Researcher: The target is a zinc-finger-containing protein from Pseudomonadota, possibly just one domain of it: MSKLQTNSQAVPPPNQFWNGTTAICAYCRAPAKLTDFGGERYPYRKDFGLLWVCPRCPDTFVGCHPNTVLPLGRTANKELREAKKAAHEAFDPLWRGKIAIEGCRPHKARKLGYTWLAGRLGIHVDQCHIGWFDIDQCQRVVDVCTPYLRKVA

The starting design is a 71-residue minibinder: QLLQLFERFRQRFEQRQRERGIERDDFFDFLFPSPESFERFLRLFREDFEGLSPEQVIERAVLIVEQLFAQ

Here is the predicted structure of the unmutated complex.
Amino acid sequence: MSKLQTNSQAVPPPNQFWNGTTAICAYCRAPAKLTDFGGERYPYRKDFGLLWVCPRCPDTFVGCHPNTVLPLGRTANKELREAKKAAHEAFDPLWRGKIAIEGCRPHKARKLGYTWLAGRLGIHVDQCHIGWFDIDQCQRVVDVCTPYLRKVA
Amino acid sequence: QLLQLFERFRQRFEQRQRERGIERDDFFDFLFPSPESFERFLRLFREDFEGLSPEQVIERAVLIVEQLFAQ
Repeated sequence: MSKLQTNSQAVPPPNQFWNGTTAICAYCRAPAKLTDFGGERYPYRKDFGLLWVCPRCPDTFVGCHPNTVLPLGRTANKELREAKKAAHEAFDPLWRGKIAIEGCRPHKARKLGYTWLAGRLGIHVDQCHIGWFDIDQCQRVVDVCTPYLRKVA
Repeated sequence: QLLQLFERFRQRFEQRQRERGIERDDFFDFLFPSPESFERFLRLFREDFEGLSPEQVIERAVLIVEQLFAQ
């Protein structure tokens, strides 16, 4: 097994956006290209590492888990990336708060957080990772998490 | 004693969530899956609980948790 794969959790089995070796564009279904900094269609002027870039859809890509080629989620255009960001901004404080409450390790807090979130969304925990969500699922994350973040009277 | 205090804390926390309009769910169980997790919380914030009665500990504990998530 390669040390390049740091599987702390949730490396997904093949699905409609990942066939086990290649990310599949969520919009046009073309195989995405694993692209290093400076490569064709690399979206950033700075080195953010390897990205799976759609060869057809503009501004459509996803990053990789650290030191791996495994995608963090489905390829995303700007709209979906913004939705994923909003979902993370709503959800991540909740499991980070658990670290503050009892001092548990970040991986454990995050795993338990996703277990709770899966229950609220009515999906199996194996399917509950924001990186793989569509826009509607990201909005549901925001909706279920935001009430816990509001100031109390 | 710990178990009794823990169950009173659960009830008060969930009451506060209902007062905030939050639909009842298993969020408390995510935060405090066991009396031992509550005990760790009490130790982590022990200075906040020094000298308090059991009732005061419960109220302060709810406040601490709510303030951790407020944005």

Where do they meet?

Modeller: On a mostly helical patch of the target, spanning Pro93 to Arg120 and Pro147 to Val152, where hydrophobic side chains lie among charged ones. All the structures and outcomes here are computed, so they are plausible but untested by experiment.

Researcher: If we change the binder's Asp25 to Val and Phe30 to Gln, does binding suffer?

Modeller: Yes, predicted binding suffers badly, and no reliable pose emerges. Both residues sit in helix 2. Asp25 forms a salt bridge with target Arg120, while Phe30 nestles among target Leu94, Trp95, Lys98, Leu112, Gly113 and Trp116. Polar glutamine probably suits that greasy pocket poorly, but either edit could be responsible.

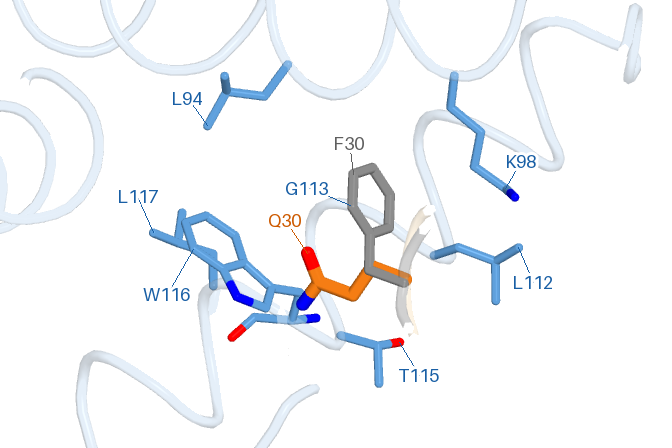
Phe30 to Gln, overlaid on the earlier pose near target Leu94 and Trp116, with the old side chain gray, the new one orange and target residues blue. Here and below, any dashes link polar atoms that lie close in one sampled model; only those that persist from model to model count as bonds in the text.

Researcher: Is a candidate with Phe30 to Leu and Phe45 to Val a stronger binder than the starting design?

Modeller: No, it is predicted to be far weaker, with no dependable placement. Leucine is hydrophobic but may underfill the pocket. Phe45, in helix 3, only grazes target Ala100 and Ile101, though shrinking it could disturb the binder's own packing.

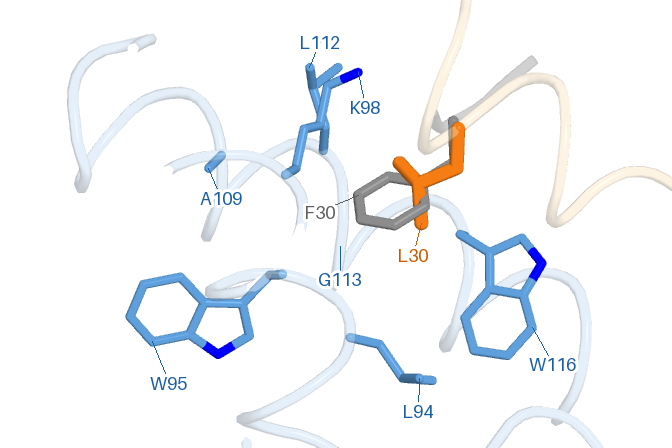
Phe30 to Leu, with target Leu94, Trp95 and Trp116.

Researcher: Is Leu31 to Lys an upgrade?

Modeller: No, it is a large predicted downgrade, and the pose becomes uncertain. Leu31, in helix 2, rests on target Ile101 and hydrogen-bonds through its backbone to target Lys98. A positive charge is probably unwelcome beside both.

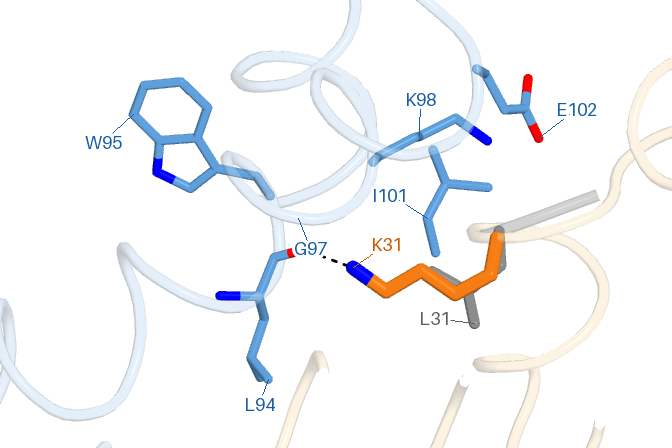
Leu31 to Lys, with target Lys98 and Ile101.

Researcher: Which describes Arg20 to Asn with Asp25 to Glu, stronger or weaker?

Modeller: Weaker, in the prediction. Arg20, in helix 1, hydrogen-bonds to the backbone of target Arg150 and touches target Val152, while Asp25 engages target Arg120 and Tyr148. Neither replacement holds a steady contact, even though glutamate keeps the charge. The starting design remains the current lead.

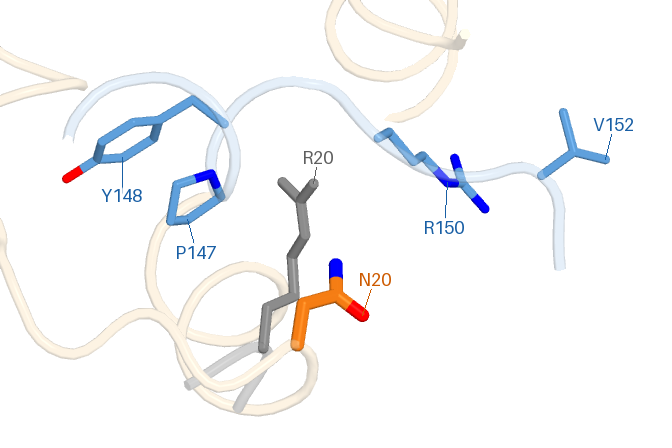
Arg20 to Asn, with target Arg150 and Val152.

Researcher: Does Leu68 to Ile push affinity up or down, in your opinion?

Modeller: Predicted affinity goes up, making this the current lead. In helix 4, Leu68 lies against target Ala100 and Ile101, whereas Ile68 lies against target Gly97 and Ala100. Branching nearer the backbone may fit the shallow surface those small residues leave.

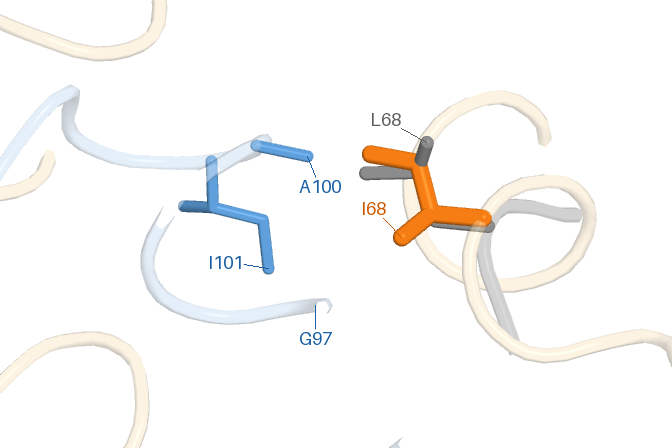
Leu68 to Ile, with target Gly97, Ala100 and Ile101.

Researcher: I need something at least as good as the current lead. Does Arg20 to Asn with Ile22 to Leu clear that bar?

Modeller: Yes, it roughly matches it in predicted binding, so the lead stays. Asn20 gives up arginine's hydrogen bonds to the target backbone, while Leu22, in a loop, keeps isoleucine's contacts with target Pro147 and Tyr148. Either Arg20 matters little or leucine compensates.

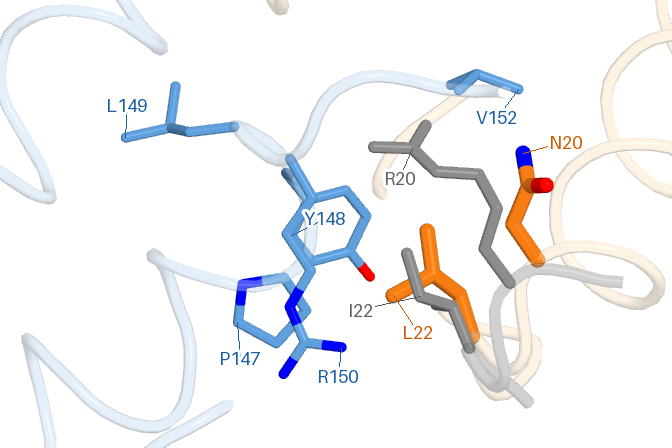
Arg20 to Asn and Ile22 to Leu, with target Pro147, Tyr148 and Arg150.

Researcher: Would Phe30 to Met with Leu31 to Asn hurt binding?

Modeller: Yes, severely, according to the model, which finds no convincing pose. Flexible methionine lacks the flat ring that meets target Trp116, and asparagine offers target Ile101 little hydrophobic surface. Their effects cannot be separated.

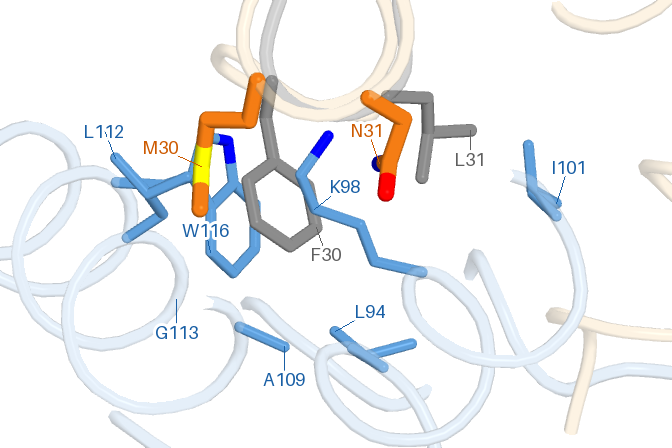
Phe30 to Met and Leu31 to Asn, overlaid on the earlier pose near target Lys98, Ile101 and Trp116.

Researcher: Does Ile22 to Gly give a stronger binder than the current lead?

Modeller: No, the prediction is weaker. Packing against target Pro147 and Tyr148 disappears, despite a new salt bridge from binder Glu23 to target Arg120. Glycine offers those rings no side chain and may also loosen the loop.

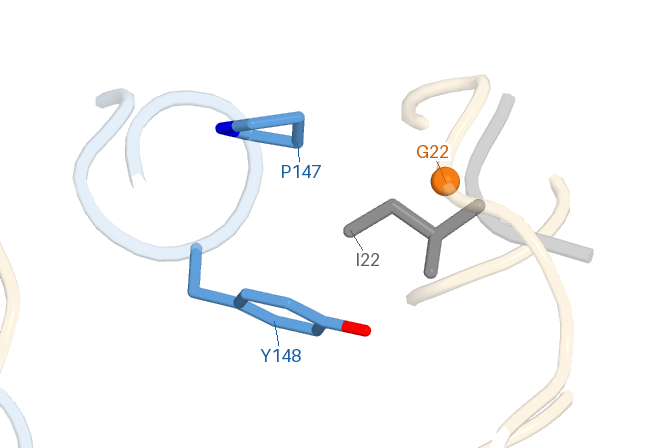
Ile22 to Gly, with target Pro147 and Tyr148.

Researcher: Is Arg20 to Glu with Leu31 to Gln an upgrade?

Modeller: No, it is a predicted downgrade. Glu20 trades hydrogen bonds to the target backbone for a salt bridge with target Arg150. Gln31 keeps leucine's contacts and adds a hydrogen bond to the backbone of target Leu94. Those gains may not repay the cost of shedding water from polar groups, and binder Glu66 and Gln71 also lose contacts.

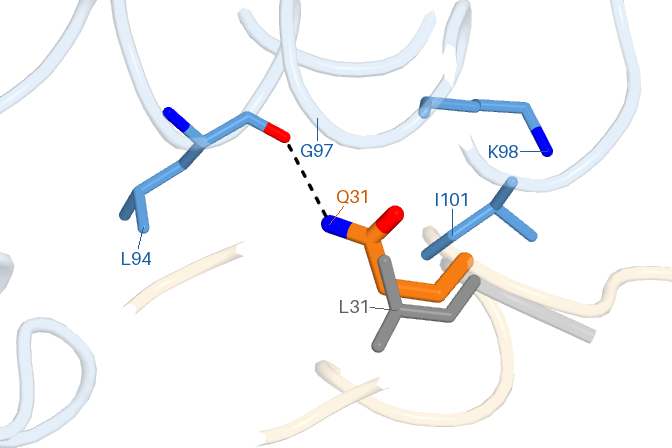
Leu31 to Gln, with target Leu94, Lys98 and Ile101.

Researcher: Is a candidate with Asp25 to Ser and Leu31 to Phe stronger or weaker?

Modeller: Much weaker, as modelled, with no trustworthy pose. In the lead, Asp25 hydrogen-bonds to target Tyr148, which serine may not reach. Phenylalanine could crowd the space by target Lys98 and Ile101, but neither edit is isolated.

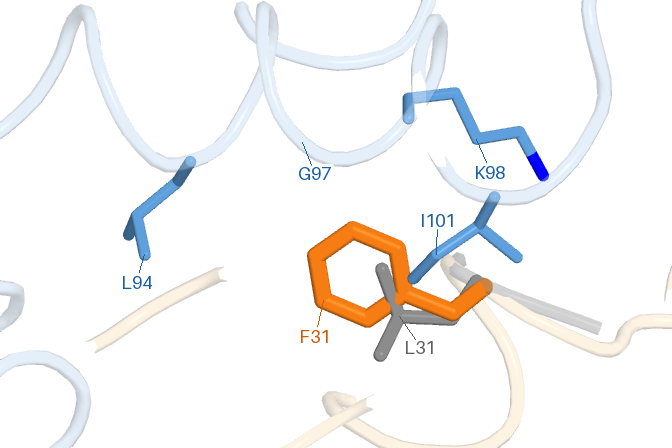
Leu31 to Phe, with target Lys98 and Ile101.

Researcher: Which way do Arg16 to Lys and Gln71 to Arg move affinity?

Modeller: Neither way, the prediction suggests, so we keep the lead. Lys16, in helix 1, loses only a glancing touch on target Val152. At the binder's tail, Arg71 shifts the backbone hydrogen bond from target Leu149 to Arg150 and leans on Leu149. These edge contacts seem interchangeable.

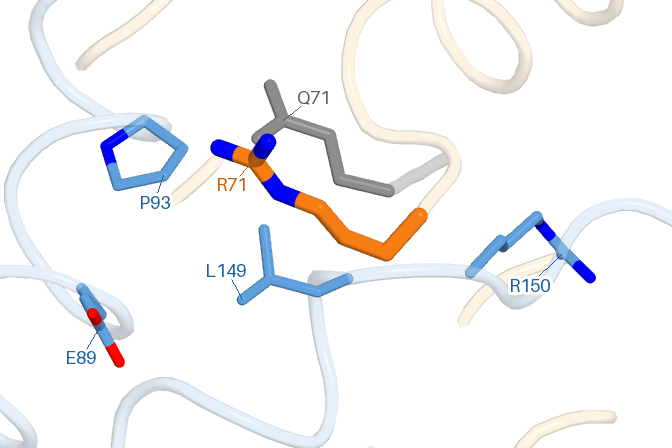
Gln71 to Arg, with target Leu149 and Arg150.

Researcher: Does Gln4 to Arg with Ile22 to Leu at least equal the current lead?

Modeller: Yes, it surpasses it in predicted binding, and both edits carry forward. Position 4, in helix 1, has no steady target contact before or after, and Leu22 meets the same target Pro147 and Tyr148. Binder Glu23 and Leu31 gain some packing, but the edited residues' own contacts don't explain the improvement.

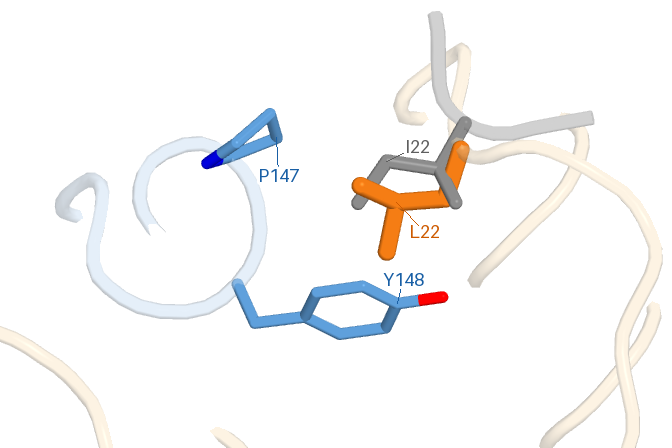
Ile22 to Leu, with target Pro147 and Tyr148.

Researcher: If we make Arg24 to Ala and Leu44 to Arg, does binding suffer?

Modeller: No, predicted binding improves, and this becomes the current lead. In helix 3, Arg44 keeps leucine's packing on target Glu102 and adds a hydrogen bond to the backbone of target Ala100. A long, positive side chain plausibly suits that acidic neighborhood. Position 24, in helix 2, has no steady contact either way, but may share the credit. The gain comes even though binder Asp25 loses its salt bridge to target Arg120.

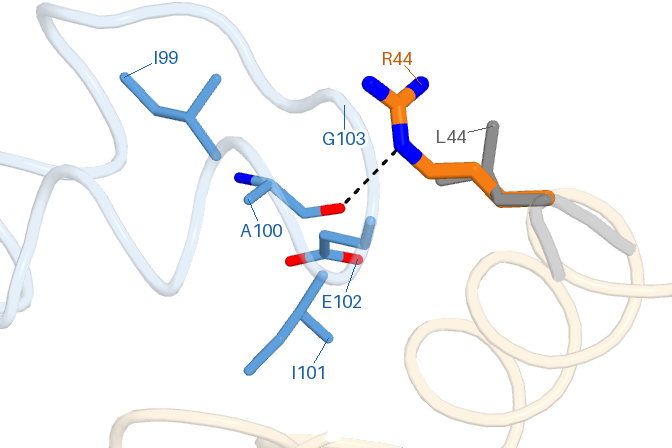
Leu44 to Arg, with target Ala100 and Glu102.

Researcher: Is Glu23 to Arg with Pro33 to Leu stronger than the current lead?

Modeller: No, it is predicted to be equivalent, so neither loop edit is kept. Arg23 retains the contacts with target Arg120 and Tyr148 and adds a backbone hydrogen bond to Arg120, perhaps offset by bringing like charges together. Position 33 only brushes target Lys98 in both forms.

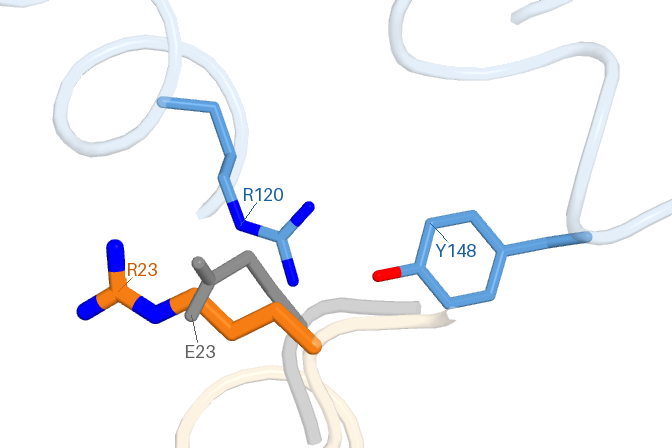
Glu23 to Arg, with target Arg120 and Tyr148.

Researcher: Is Arg44 to Trp an upgrade?

Modeller: No, the model makes it a downgrade. Tryptophan rests on target Gly103, giving up the hydrogen bond to target Ala100 and the packing on target Glu102. Bulk seems a poor substitute for arginine's reach and charge.

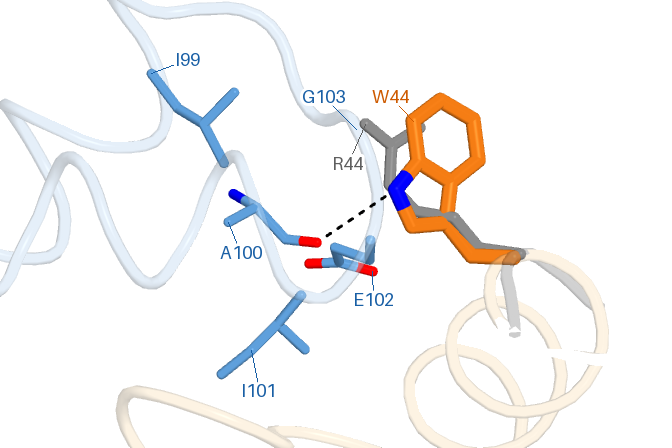
Arg44 to Trp, with target Ala100, Glu102 and Gly103.

Researcher: Which fits Arg44 to Asn with Phe45 to Gly, stronger or weaker?

Modeller: Weaker is the prediction. Short Asn44 loses the bond to target Ala100 and only skims target Ile101 and Glu102. Gly45 abandons the packing Phe45 now makes on Ile101, and may destabilize helix 3. Binder Asp25 regains its salt bridge, which is not enough.

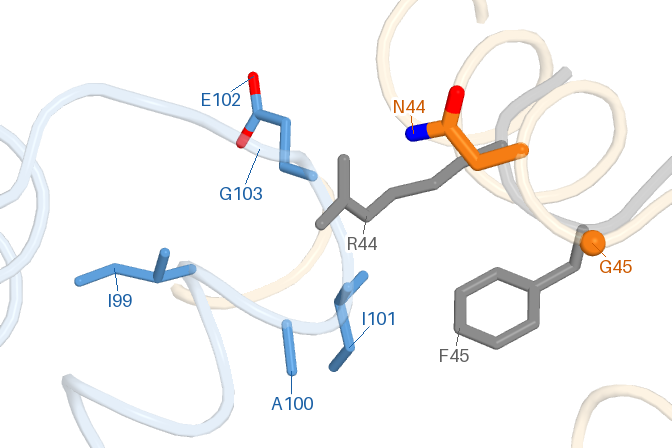
Arg44 to Asn and Phe45 to Gly, with target Ala100, Ile101 and Glu102.

Researcher: Do you expect Phe30 to Pro to raise or lower affinity?

Modeller: Predicted affinity falls sharply, with no settled pose. Proline removes the ring from the pocket by target Leu94 and Trp116, and may also distort helix 2, whose backbone bonds to target Lys98.

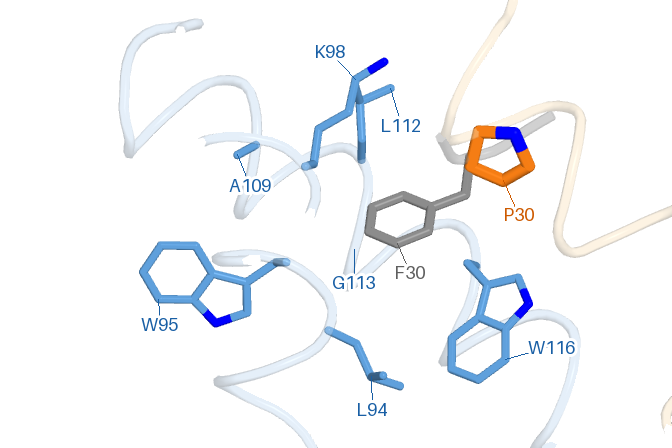
Phe30 to Pro, with target Leu94, Lys98 and Trp116.

Researcher: Which design comes out best overall?

Modeller: The one carrying Gln4 to Arg, Ile22 to Leu, Arg24 to Ala, Leu44 to Arg and Leu68 to Ile. It is predicted to bind far better than the start, with a confidently modelled interface: QLLRLFERFRQRFEQRQRERGLEADDFFDFLFPSPESFERFLRRFREDFEGLSPEQVIERAVLIVEQIFAQ

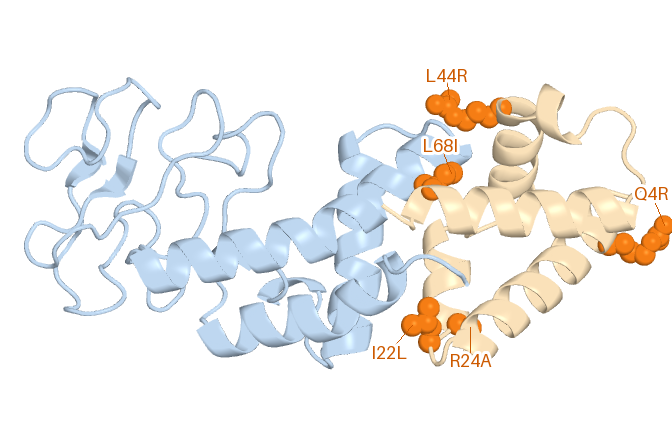
The whole final complex, with the target pale blue, the binder pale orange and side chains that differ from the start as orange spheres.

Researcher: What does this target want from a binder?

Modeller: The predictions favor a hydrophobic center, with binder Phe30 in the pocket by target Leu94 and Trp116, and Leu31 against target Ile101. Every candidate altering either fares worse, though most carry a second edit. Binder Phe27, Phe32, Phe41 and Phe69 extend that surface, but are never varied.

Around it, they favor leucine or isoleucine at binder position 22 against target Pro147 and Tyr148, isoleucine at 68 over target Gly97 and Ala100, and arginine at 44 between target Ala100 and Glu102. Binder positions 16, 23, 33 and 71 look more tolerant.

They argue against proline or a smaller side chain at 30, positive charge at 31, glycine at 22 and tryptophan at 44. An extra salt bridge at the rim is not, by itself, a sign of better predicted binding.